Editing a nanobody against a Paenibacillaceae kinase

The target is a kinase from Paenibacillaceae, possibly a single domain of it: MTWNPGDIVRVSHKTGEYLTEVLENHGEKLLVKVMAVTKYPTQGDLHNPLEVDVPLFHQRPALSYMEKIMVPAQSVIRYNGALPDYKESAKAALEREMEKLRKTVRWAERCLVELEQMYKETFTNGQ

The starting nanobody, numbered sequentially along its chain: QVQLVESGGGLAKPGGSLRLSCVATGTIDGVYDMGWYRQAPGKDRELVAEIINGTEILYADSVKGRFTISRDDAKNAVYLQMSDLKSEDTAVYYCNIDISYNDLVYDNDPRYWGQGTRVTVSS

Folding the sequences together gives this model.
């Protein structure tokens, strides 16, 4: 596989996903620059997933427009099409991530209501 | 765990049509982004079409105007309608779905690749 400057590749980076332009081929790694956001990064401590009580709960922004990163060459997927606008794609990705999280929160709250009622009826009601 | 079942591949003549289907089965909460990729022998895997961020659609230039991606959320399915097929469309086509179980579950490897469905376009 030969990757050339100007090629567009889909990459994953620290839970975010991006469309990027290849700048340099270093063999096993590629230097790329960010052109669009296709998935917003996961928030928090990536080494302690689902943990709220961690020493530092990281705010994790998407990579910036034209930000350069090194990625493994074998991890990229060719994309030969139109690039979305960076700002619009980043906004949409962030909004989508918030929507997913709000939905999960509502679901979890609903589950707790049912479990608390079940617990009350089973173990404490009439106790 | 999610399983992806691709179907609809086969042999077509140039100018012909095929419709690829991908159905996600199993536990599928939180599945939002869906797409089609392809790999021809000796070539890189490439993104063909993908619905991203819920609404935006990416198409490779080589398929724009000829292929249409769509989704059926009730069936957890994504489709690729392929028209005006060309010999260069010959490849194994893979469905890929962002399988983040839900927004609270961290997953550094969010995409799975199935066995694919072969499309052969020859005269």
């Amino acid at each position: 596989m030969t990757w050339n400057p100007g090629d567009i590749v889909r990459v994953s980076h620290k839970t975010g996903e991006y469309l990027t332009e290849v700048l340099e081929n270093h063999g096993e790694k590629l230097l790329v620059k960010v052109m669009a956001v296709t998935k917003y990064p996961t928030q928090g401590d990536l080494h302690n997933p689902l943990e709220v009580d961690v020493p530092l709960f990281h705010q994790r922004p998407a990579l910036s427009y034209m930000e350069k990163i090194m990625v493994p060459a074998q991890s990229v997927i060719r994309y030969n099409g139109a690039l979305p606008d960076y700002k619009e794609s980043a906004k949409a990705a962030l909004e989508r991530e918030m929507e997913k999280l709000r939905k999960t929160v509502r679901w979890a709250e609903r589950c707790l209501v049912e479990l608390e009622q079940m617990y009350k009826e089973t173990f404490t009601n009439g106790q | 765990q999610v399983q992806l079942v691709e179907s609809g591949g086969g042999l077509a003549k140039p100018g012909g049509s095929l419709r690829l289907s991908c159905v996600a089965t199993g536990t599928i909460d939180g599945v939002y982004d869906m797409g089609w990729y392809r790999q021809a022998p000796g070539k890189d895997r490439e993104l063909v079409a993908e619905i991203i961020n819920g609404t935006e659609i990416l198409y490779a230039d080589s398929v724009k105007g000829r292929f249409t991606i769509s989704r059926d959320d009730a069936k957890n399915a994504v489709y690729l309608q392929m028209s005006d097929l060309k010999s260069e469309d010959t490849a194994v086509y893979y469905c890929n779905i962002d399988i983040s179980y839900n927004d609270l579950v961290y997953d550094n490897d969010p995409r799975y690749w199935g066995q694919g469905t072969r499309v052969t376009v020859s005269s």

Every structure and binding outcome here comes from prediction, with nothing measured.

1. What does E50->K/Y106->Q do to the starting binder? Result: It underperforms in silico, so the start remains the current lead. In CDR2, E50 forms a salt bridge with target R10, and in CDR3, Y106 rests against target T15, T42 and P49. The variant has no reliable pose. Lysine may repel the arginine and glutamine gives up an aromatic surface, but the two effects cannot be separated.

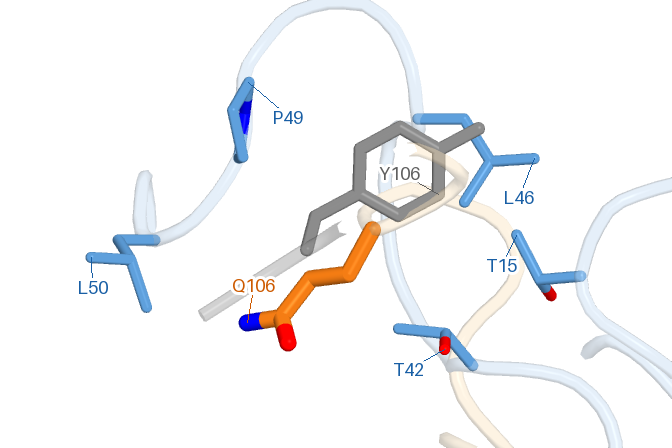
Y106->Q overlaid on the earlier pose near target T15, T42 and P49, with the old side chain gray, the new one orange and target residues blue. The close-ups each come from a single predicted structure, whose polar contacts are dashed; some don't hold up in repeat predictions, and the text doesn't count them.

2. How does L58->R/Y106->K fare? Result: It comes out behind in the prediction and is dropped. Binder L58, in CDR2, sits against target L19, Y79 and P84. Both edits put a positive charge where an uncharged side chain packs, which may be why the model cannot place this variant with confidence.

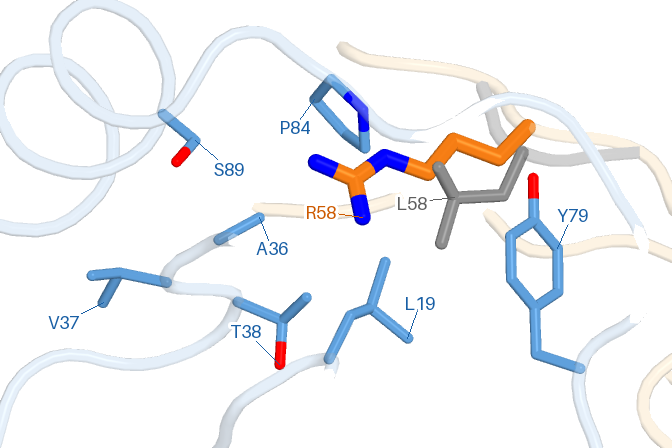
L58->R overlaid on the earlier pose near target L19, Y79 and P84.

3. What happens with L58->S alone? Result: The variant is predicted to bind more weakly and is not kept. Its pose is uncertain. Serine is probably too small and polar to cover target L19, Y79 and P84, and this single edit suggests that the leucine's hydrophobic packing matters.

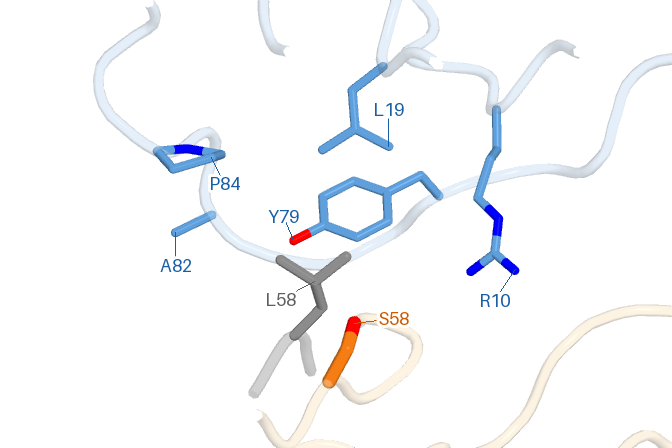
L58->S beside target L19, Y79 and P84.

4. What is the effect of Y32->R/L58->K? Result: The pair is inferior by the score and is set aside, with no dependable pose. In CDR1, Y32 lies against target R96 and K100, where an arginine would meet like charges. Lysine at binder position 58 again makes a greasy contact polar. Either could be responsible.

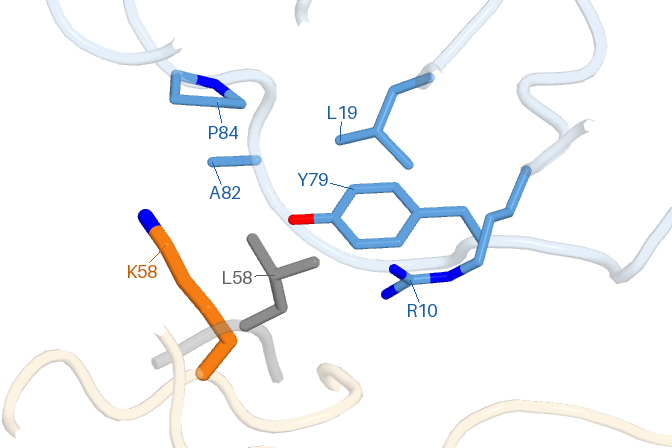
L58->K beside target L19, Y79 and P84.

5. How does E56->K/D103->P compare with the current lead? Result: It underperforms in silico, and the lead stands. Binder E56, in CDR2, touches target P84, while D103, in CDR3, has no stable contact. The variant's placement is uncertain, and these sparse contacts do not explain why. Charge reversal or a proline-constrained loop might contribute.

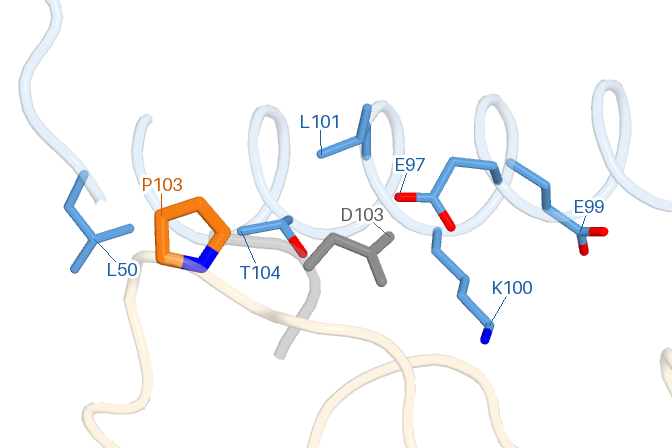
D103->P overlaid on the earlier pose near target L50, K100 and T104.

6. What comes of G30->F/V31->I? Result: It comes out far ahead in the prediction and becomes the current lead. Neither original CDR1 residue holds a steady contact. F30 now lies against target R96, E99 and K100, whose long side chains offer carbon surface for a ring, and the I31 backbone hydrogen-bonds to target R96. Binder Y32 also gains packing on target K39 and E97 and a hydrogen bond to E97. Together, the edits appear to seat CDR1 on the helix.

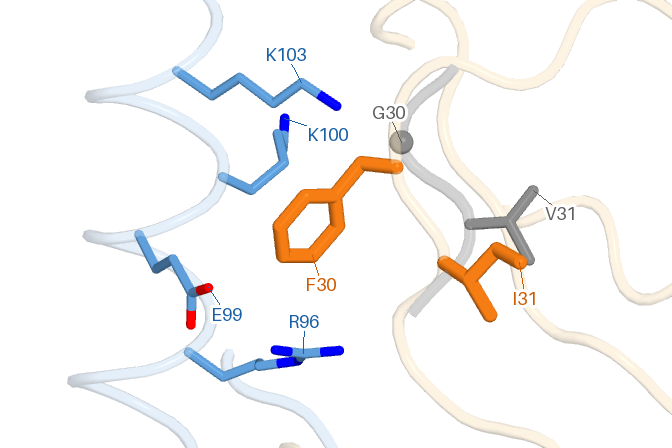
G30->F/V31->I beside target R96, E99, K100 and K103.

7. Where does F30->H leave the design? Result: It is predicted to bind more weakly than the current lead, so F30 stays. Histidine leaves target R96, E99 and K100 and only grazes target T104. Binder D29 loses its backbone hydrogen bond to target K103, and binder Y32 its packing on target E97. The smaller, more polar ring seems less able to anchor the loop.

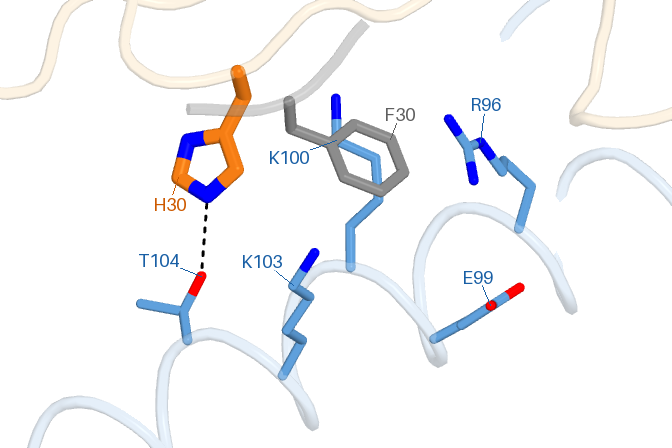
F30->H with target R96, E99, K100 and T104.

8. What does Y32->W/I52->D change? Result: It underperforms by a wide margin in silico and is discarded. In the current lead, Y32 packs against target K39, E97 and K100 and hydrogen-bonds to E97, while I52, in CDR2, rests on target T38. No trustworthy pose emerges. Tryptophan adds bulk and lacks the hydroxyl, and aspartate puts charge into a packing contact, so either may be at fault.

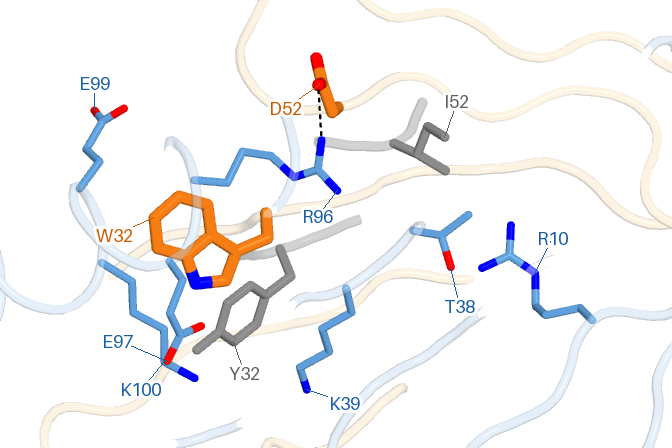
Y32->W/I52->D among target T38, K39, E97 and K100.

9. How does Y59->N/D103->G perform? Result: It is about level in the prediction and is not adopted. Binder Y59, in CDR2, has a backbone hydrogen bond to target Y79, whereas N59 only brushes target Y79 and G81. Binder position 103 skims target L50 before and after. Neither original side chain appears essential.

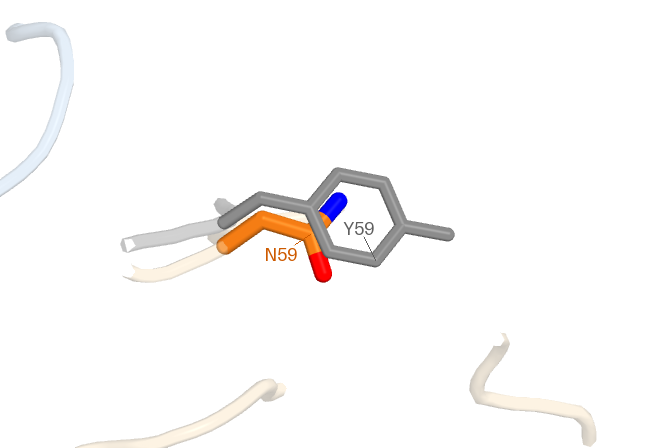
Y59->N, with no target residue near enough to be drawn.

10. What follows from D103->M/D107->F in CDR3? Result: The two designs are roughly tied by the score, and the current lead stays. M103 reaches target T104, and F107 packs on target T42, L46 and P49, where D107 has no steady contact. Binder Y106 also gains packing on target T42 and L50. The contacts do not explain why this added hydrophobic surface brings no advantage.

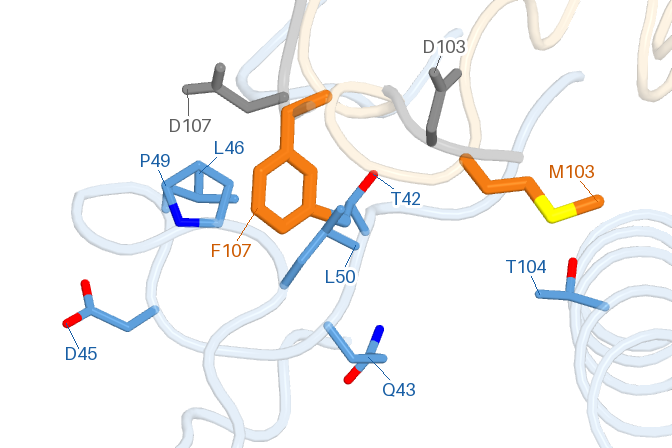
D103->M/D107->F near target T42, L46, P49 and T104.

11. What does N53->S/S100->G do? Result: It outperforms the current lead in silico and replaces it. In CDR2, N53 packs on target A92 and A93. The smaller S53 keeps A92 and hydrogen-bonds to the backbone of target T38. Binder position 100, in CDR3, only grazes target K100 either way. Elsewhere, binder D33 gains a salt bridge to target R10, and binder Y101 a backbone hydrogen bond to target K100. Serine's fit or glycine's flexibility may help the loops settle.

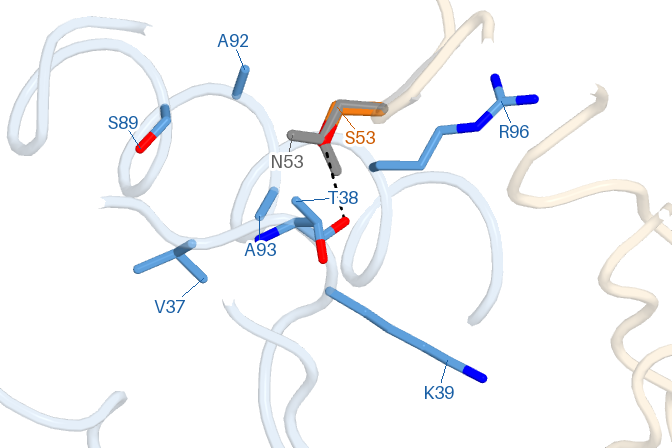
N53->S beside target T38, A92 and A93.

12. How does D33->N in CDR1 turn out? Result: It is predicted to bind more tightly and becomes the current lead. D33 has a salt bridge to target R10 but sits close to the like charge of target E17. N33 instead hydrogen-bonds to the backbone of target T38, and binder framework residue Y37 gains packing on R10. A neutral amide of similar size probably suits this mixed-charge spot, even at the cost of a salt bridge.

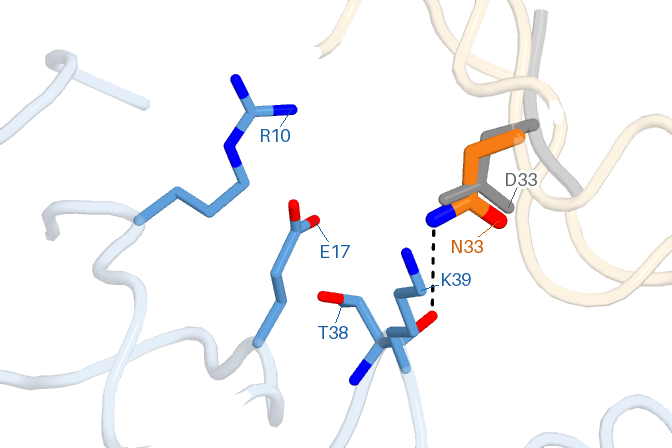
D33->N among target R10, E17 and T38.

13. What happens with E50->S/G54->E in CDR2? Result: The variant falls far behind in the prediction and is dropped, its pose unresolved. Serine cannot keep E50's salt bridge to target R10. Binder G54 only skims target R96, and glutamate may crowd or strain the loop there. Both trials that remove E50 lose ground, though neither isolates it.

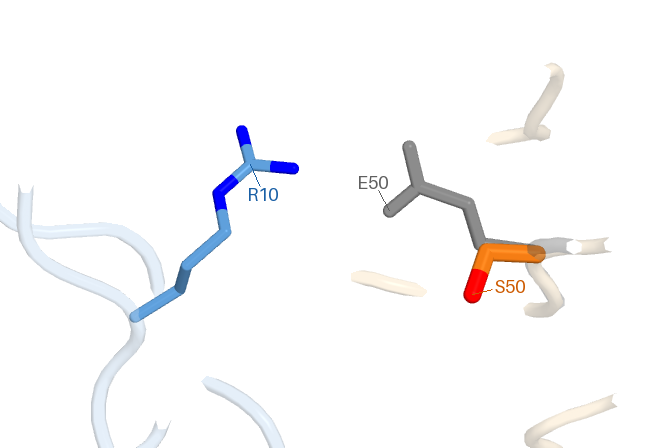
E50->S overlaid on the earlier pose near target R10.

14. What is the outcome of E56->I/D98->Y? Result: It is superior by the score and takes over as the current lead. Binder position 56 moves from target P84 to pack on target S89 and A92. In CDR3, D98 has a salt bridge to target K39 but lies near target E17, whereas Y98 packs against both. Binder D61 loses packing on target N80. The gain may reflect better nonpolar contact, relief of repulsion from E17, or both.

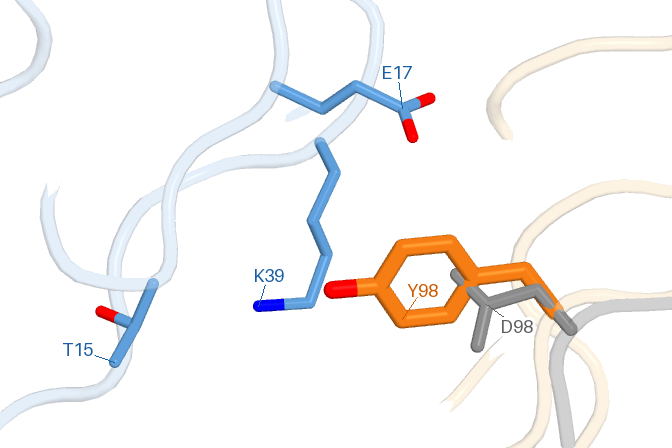
D98->Y beside target T15, E17 and K39.

15. How does L104->P/R111->P in CDR3 compare? Result: It performs about equally in silico and is not kept. P104 packs on target L50 as leucine does. P111 gives up a salt bridge to target E17 and packing against the like-charged target R10. Binder Y98 trades target K39 for packing on R10 and a hydrogen bond to E17, and binder D107 gains a salt bridge to target K100. Binder Y37 and Y106 lose packing on target R10 and T42, respectively. These changes may cancel out.

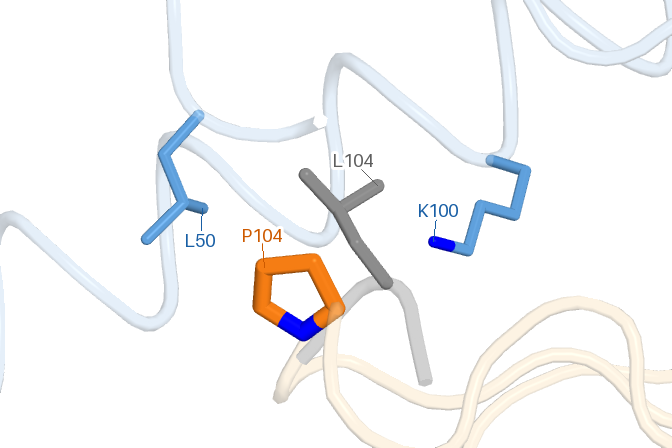
L104->P beside target L50 and K100.

The best design, from trial 14, carries G30->F/V31->I/D33->N/N53->S/E56->I/D98->Y/S100->G and comes out far ahead of the start, with a confidently predicted interface: QVQLVESGGGLAKPGGSLRLSCVATGTIDFIYNMGWYRQAPGKDRELVAEIISGTIILYADSVKGRFTISRDDAKNAVYLQMSDLKSEDTAVYYCNIYIGYNDLVYDNDPRYWGQGTRVTVSS

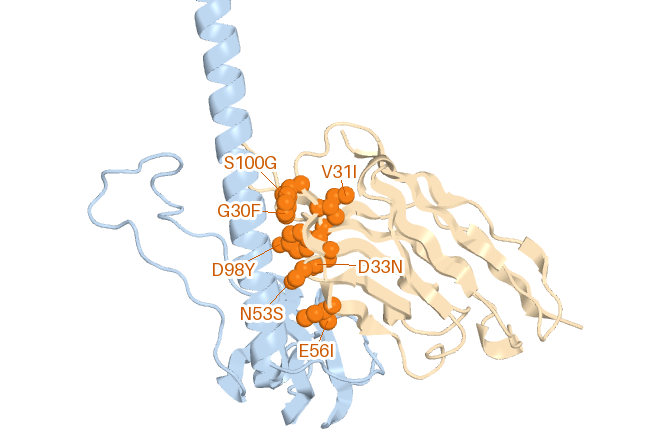
The final complex, with the target pale blue, the binder pale orange and side chains that differ from the start as orange spheres.

Against this target, the predictions favor a CDR1 seated on the helix from R96 to K103, with phenylalanine at binder position 30, accompanied by I31 and Y32. They favor hydrophobic side chains at binder position 58, against target L19, Y79 and P84, and probably at 52 and 56. Near target E17, T38 and K39, the preferred binder residues are neutral: N33, S53 and Y98. Every lead also keeps binder E50 paired with target R10, binder Y106 on the target loops, and framework contacts from binder D44 and L47 to target R78.

The predictions argue against histidine at binder position 30, polar or charged residues at 58 and, less certainly, acids near target E17 or the loss of binder E50 or Y32. Extra hydrophobic contact at binder positions 103 and 107 brings no predicted benefit.